Minibinder design against an Imm8 family immunity protein

The target is an Imm8 family immunity protein from Saccharibacillus, or possibly one domain of it.

Target sequence: MLKPELQSFTVAQESCGEEADDFLIQIELDIGAESMQGSETFVIDVISPTRLEKTLELNETEFGRGMLITRNYDVSRVRSSIQKRLQTCSGETWAEIASNLSKYFRWEYD

Starting binder: SALEEAERRIRERLGDRLPKGWEIKQKEDGKLRNTLKDPIDMAVFNETYRVFRQVRRELKAEQ

Folding the sequences together gives this model.
Amino acid sequence: MLKPELQSFTVAQESCGEEADDFLIQIELDIGAESMQGSETFVIDVISPTRLEKTLELNETEFGRGMLITRNYDVSRVRSSIQKRLQTCSGETWAEIASNLSKYFRWEYD
Amino acid sequence: SALEEAERRIRERLGDRLPKGWEIKQKEDGKLRNTLKDPIDMAVFNETYRVFRQVRRELKAEQ
């Protein structure tokens, strides 16, 4: 059983207001596995409830896949939450791992 | 430059869907990012990322 490993955590985009609780921060994740050469890139949007409400004013509805909703942008807590989720995405092959990861993160080629 | 090409393609693809005042900036580490403070449509936000990635891959392949 192979386990995904986080190799890189980088901010790709931000769309943040003036208040500390008004943020949308897109994180680029390079994730690999022990048997794999290199990594593949996934994306997750870290969004506050305040910012989510504002985006819903633009569109009435939004699908939640690829979102990590959090009250505060605490990078250590966000990273830890992501790593905890990765622990539930093991598989026999990279294809199986990537399929499990796609339930929570967006693969860059989606 | 990569920044100019990415912005050109994003504006061409998204046009009026981009919020007024939208711009793209390059960070000190060379990464491209959108720093708009006003709310942005999530589909538009994700499409700008996809264009970033495409331009970066194409320019790297030309080296």

All structures and binding effects here are computed, and none is measured.

The first round puts threonine in place of the binder's Tyr49, and predicted engagement of the target wanes. From the binder's second helix, tyrosine lies against target strand residues Ala12, Gln26, Glu28 and Val43 and hydrogen-bonds to Glu28. Threonine bonds to Gln13 and Gln26 but seems too short to cover that surface. The starting design remains the reference.

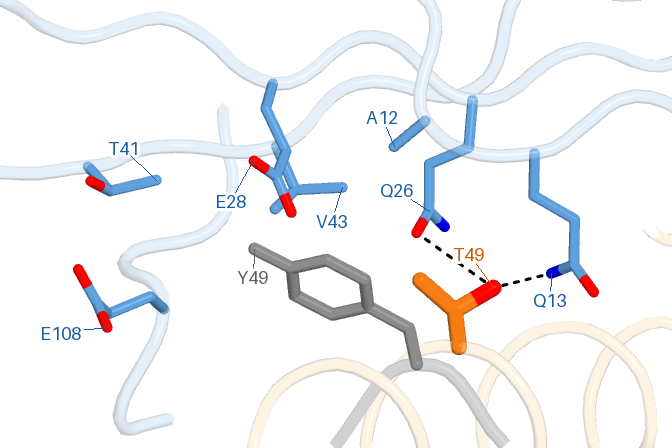
Threonine in place of Tyr49 near target Ala12, Gln26, Glu28 and Val43, with the old side chain gray, the new one orange and target residues blue. Dashes in these pictures mark polar contacts in a single prediction; the description keeps to bonds found in a majority of the models.

With arginine in place of Lys27, the binder is expected to bind more tightly. Neither side chain, on the binder's first strand, holds a steady target contact, and binder Asp41 loses its hydrogen bond to target Asn59, so the contacts do not explain the gain. This variant becomes the reference.

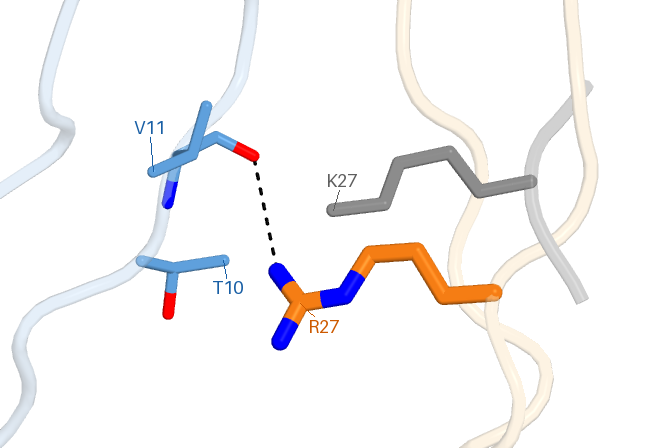
Arginine in place of Lys27, with target Thr10 and Val11.

Given asparagine in place of Asp38, the binder plausibly binds about as well, by prediction. This loop residue trades a backbone hydrogen bond to target Ser15 for packing on Gly17 and Arg51 and bonds to Asp22 and Arg51. A neutral amide can partner both acid and base, but the exchange looks even, and Asp38 stays.

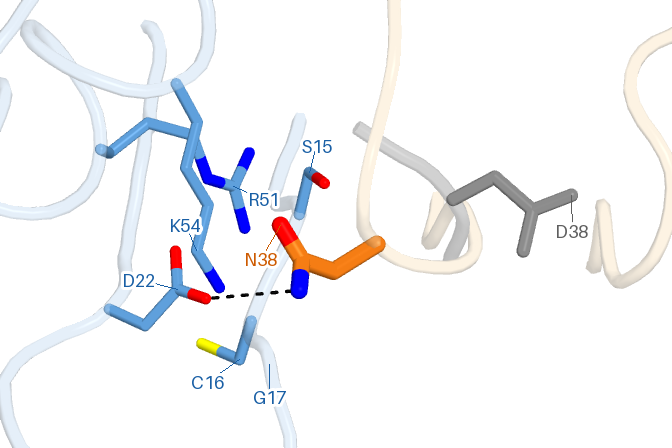
Asparagine in place of Asp38, with target Ser15, Gly17, Asp22 and Arg51.

Next come glycine in place of Asn34, lysine in place of Leu36, alanine in place of Ile40 and aspartate in place of Met42, and computed binding is far weaker than the reference's. The variant finds no reliable docking position. In the reference, Asn34 and Leu36 pair backbones with the target strand at Ala12 and Glu14, Ile40 grazes Thr55 and Leu58, and Met42 rests on Leu24, Thr55 and Glu62. Glycine could loosen the pairing, and aspartate would bring like charge near Glu62, but no single replacement can be blamed. None is kept.

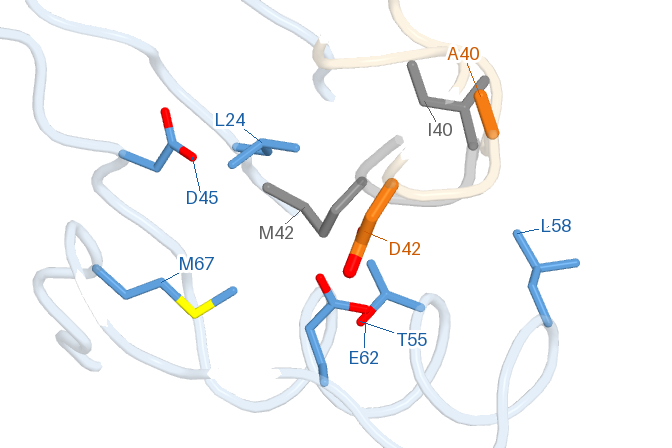
Aspartate in place of Met42 and alanine in place of Ile40, laid onto the earlier design's pose near target Leu24, Thr55, Leu58 and Glu62.

Leucine in place of Met42 likely leaves complex formation about unaffected in the model. This helix position keeps its packing on target Thr55 and Glu62 while giving up Leu24, suggesting that either hydrophobic side chain serves. The reference retains methionine.

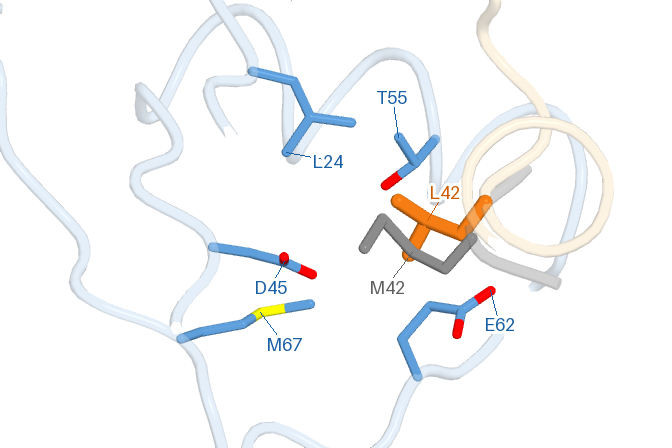
Leucine in place of Met42, with target Leu24, Thr55 and Glu62.

With phenylalanine in place of Asn34, modelled engagement falls sharply. The binder's second strand still pairs with target Ala12 and Glu14, and the ring packs on Gln13, but asparagine's hydrogen bond to Gln13 is gone, as is the salt bridge from binder Arg57 to target Glu108. A small polar side chain apparently suits this spot, and Asn34 stays.

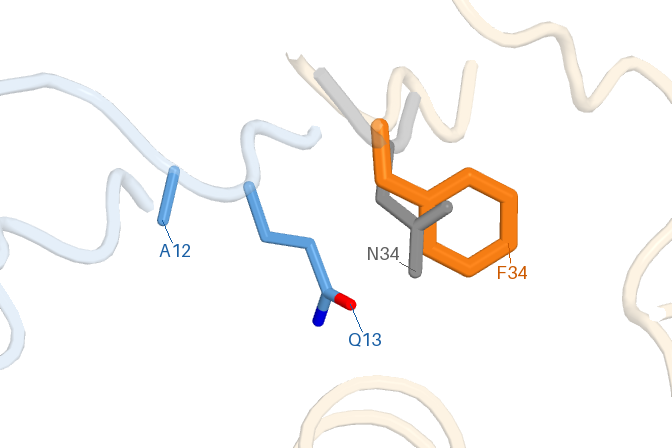
Phenylalanine in place of Asn34, with target Ala12 and Gln13.

Carrying isoleucine in place of Phe52, the binder is expected to bind much less tightly. Phenylalanine reaches from the second helix to target Ala12, whereas isoleucine only brushes Gln13, and binder Arg53 loses its bond to the target's Glu108 backbone. The shorter, branched side chain probably fills the space poorly, and it is dropped.

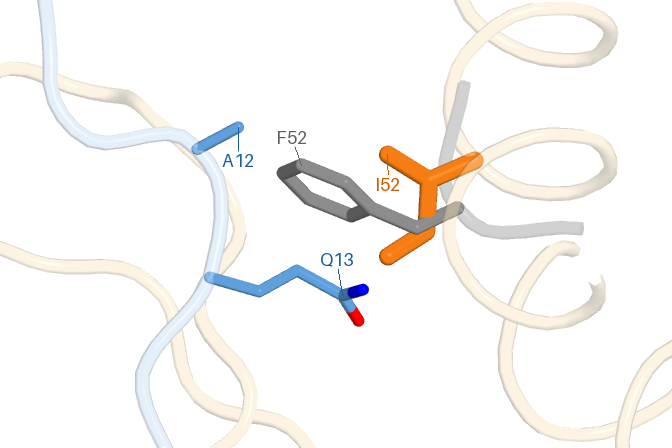
Isoleucine in place of Phe52, with target Ala12 and Gln13.

With glutamate in place of Lys31, the prediction is that the binder binds worse. This strand lysine only skims target Thr10, and glutamate makes no lasting contact. Charge may matter, since Lys31 forms a salt bridge with target Glu28 in the starting design and glutamate would be repelled there. Lysine stays.

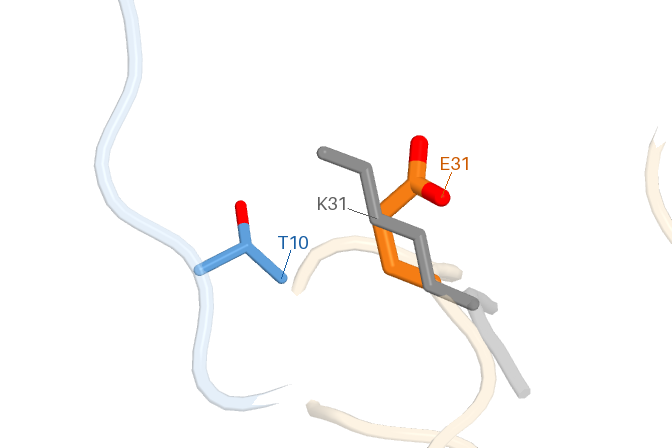
Glutamate in place of Lys31, with target Thr10.

For alanine in place of Asn46, computed binding is far weaker than that of the reference. Asparagine hydrogen-bonds from the helix to target Gln26 and Arg106, while alanine's methyl hardly reaches Gln26. New contacts elsewhere evidently do not make up for leaving these polar groups without their partner, so Asn46 is retained.

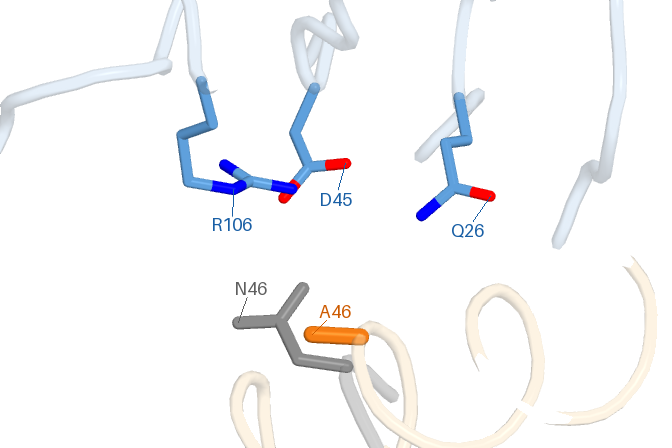
Alanine in place of Asn46, with target Gln26 and Arg106.

Valine in place of Pro39 is predicted to favor complex formation. Proline packs on target Lys54, whereas valine makes backbone hydrogen bonds to Ser15 and Arg51. Nearby, binder Asp38 gains a salt bridge to Arg51 and Ile40 takes over the Lys54 contact. Removing proline's ring frees a backbone NH and may let the loop settle better. This is the new reference.

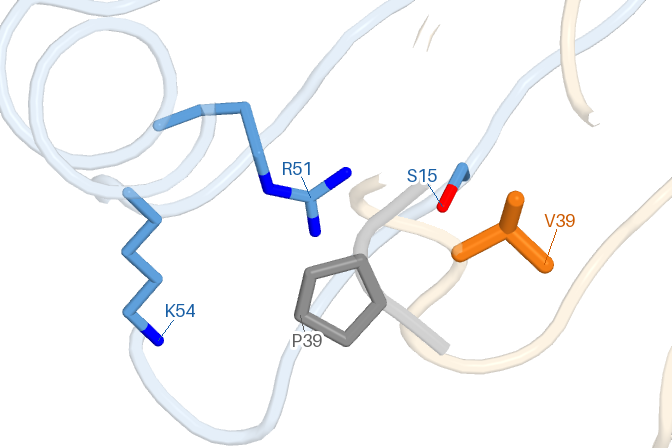
Valine in place of Pro39, with target Ser15, Arg51 and Lys54.

With leucine in place of Phe52, predicted engagement declines. Leucine makes only glancing contact with target Ala12, where the ring packs against it. As with isoleucine, an aliphatic side chain seems a poor substitute, and Phe52 stays.

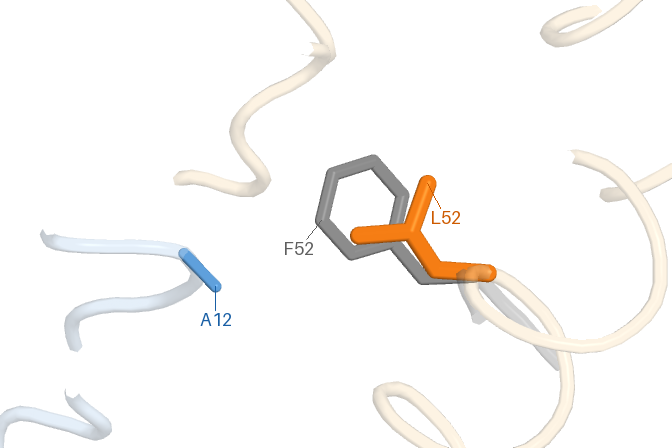
Leucine in place of Phe52, with target Ala12.

With tyrosine in place of Arg33, the binder is expected to bind about as tightly. This strand arginine bonds to the target's Val11 backbone and forms a salt bridge with Glu14. Tyrosine instead packs on Ala12, which binder Phe52 releases, while binder Arg27 picks up the Val11 bond. The changes appear to cancel, and the reference stands.

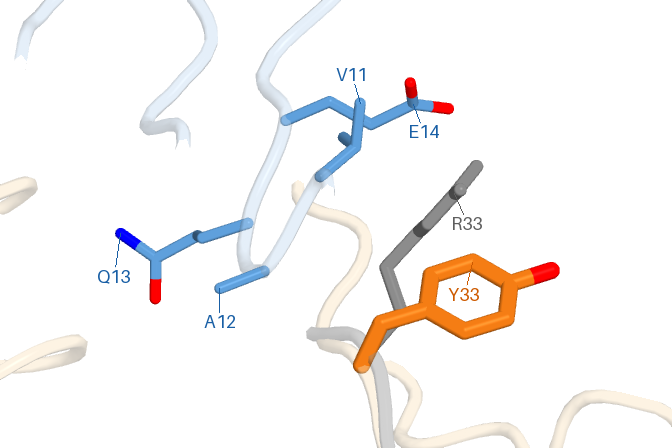
Tyrosine in place of Arg33, with target Val11, Ala12 and Glu14.

Given arginine in place of Tyr49, the binder plausibly binds far worse, according to the model. No dependable arrangement emerges to replace tyrosine's contacts with target Gln13, Gln26, Glu28 and Val43. Arginine could in principle pair with Glu28, but together with threonine it suggests that this surface needs the flat, hydroxyl-bearing ring. Tyr49 stays.

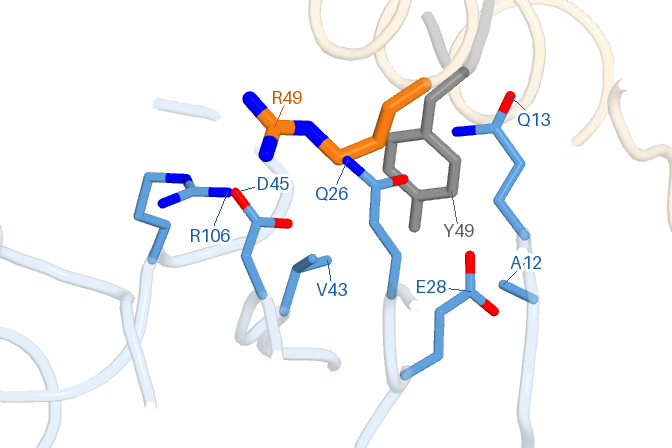
Arginine in place of Tyr49, with target Gln13, Gln26, Glu28 and Val43.

Another round combines isoleucine in place of Val39, alanine in place of Asn46, histidine in place of Tyr49 and glutamine in place of Phe52, and predicted binding is far below the reference's. The complex has no trustworthy placement, so new contacts cannot be read. Asn46's bond to target Gln26 and the aromatic packing of Tyr49 and Phe52 are all disturbed along with the loop. The loss fits earlier rounds but cannot be apportioned, and the set is discarded.

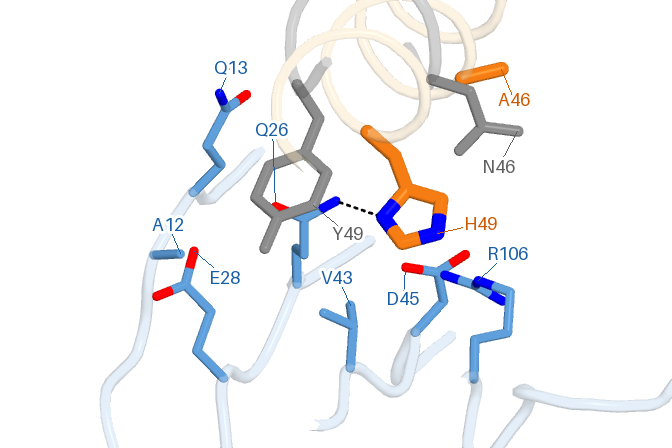
Histidine in place of Tyr49 and alanine in place of Asn46, with target Gln13, Gln26, Glu28 and Arg106.

Leucine in place of Val39 likely disfavors complex formation, as modelled. The backbone bonds to target Ser15 and Arg51 survive, though binder Met42 slips off target Glu62. A free NH is thus not the whole story at this loop position. Valine's compact shape may matter, but the contacts leave this open. Val39 stays.

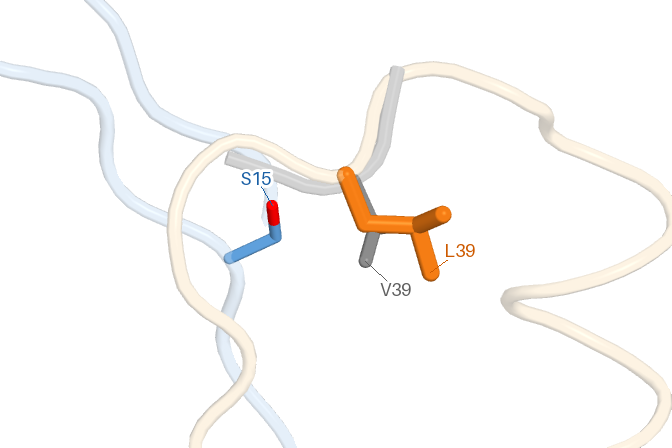
Leucine in place of Val39, with target Ser15.

With tyrosine in place of Arg33, asparagine in place of Asp38, alanine in place of Ile40 and leucine in place of Met42, predicted engagement intensifies. Tyr33 again trades target Val11 and Glu14 for Ala12. Asn38 keeps the backbone pairing with Cys16, losing both the Arg51 salt bridge and an unfavorable closeness to Asp22. Ala40 leaves Arg51, stays on Lys54 and adds a backbone bond to Thr55, while Leu42 keeps methionine's partners. Three of these replacements made little difference singly, and Ala40 is never tested alone, so the credit belongs to the set, which is carried forward.

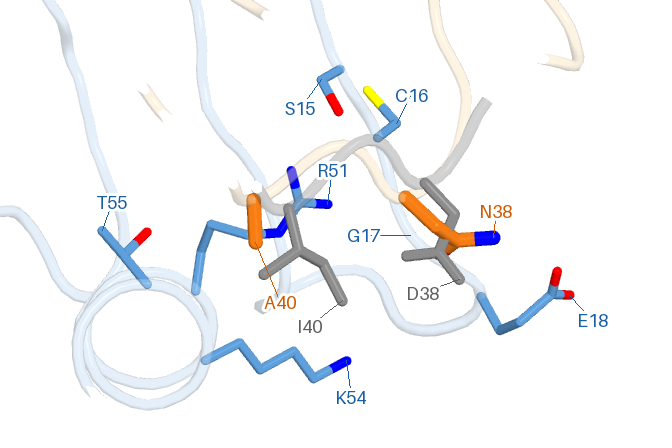
Asparagine in place of Asp38 and alanine in place of Ile40, with target Cys16, Arg51, Lys54 and Thr55.

This variant is the best overall, carrying Arg27, Tyr33, Asn38, Val39, Ala40 and Leu42. It is predicted to bind far better than the starting design, with a confidently modelled interface.

Final binder: SALEEAERRIRERLGDRLPKGWEIKQREDGKLYNTLKNVADLAVFNETYRVFRQVRRELKAEQ

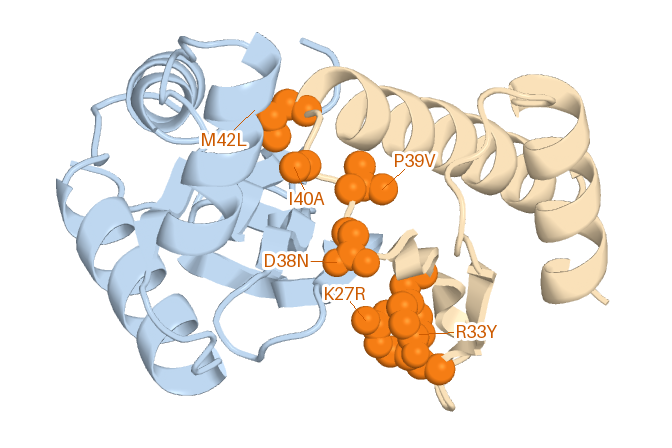
The whole final complex, with the target pale blue, the binder pale orange and side chains that differ from the start as orange spheres.

The predictions favor a binder whose residues 34 to 38 pair backbones with the target from Ala12 to Cys16, with asparagine at 34 bonding to Gln13. Beside that strand, the binder's helix carries the interface through Phe45 on target Leu24 and Gln26, Asn46 bonding to Gln26, and Tyr49 spanning Ala12, Glu28 and Val43. Phenylalanine is preferred at 52, although it loses its Ala12 contact in the final design and may partly support the binder itself. The loop fares best with valine at 39, followed by methionine or leucine at 42 against target Leu24, Thr55 and Glu62. Arginine is favored at 27, and binder Arg56 and Arg57 meet target Glu28 and Glu108, though they are never varied. The predictions argue against an acid at 31, a bulky ring at 34, proline or leucine at 39, removing the amide at 46, and giving up the aromatic ring at 49 or 52.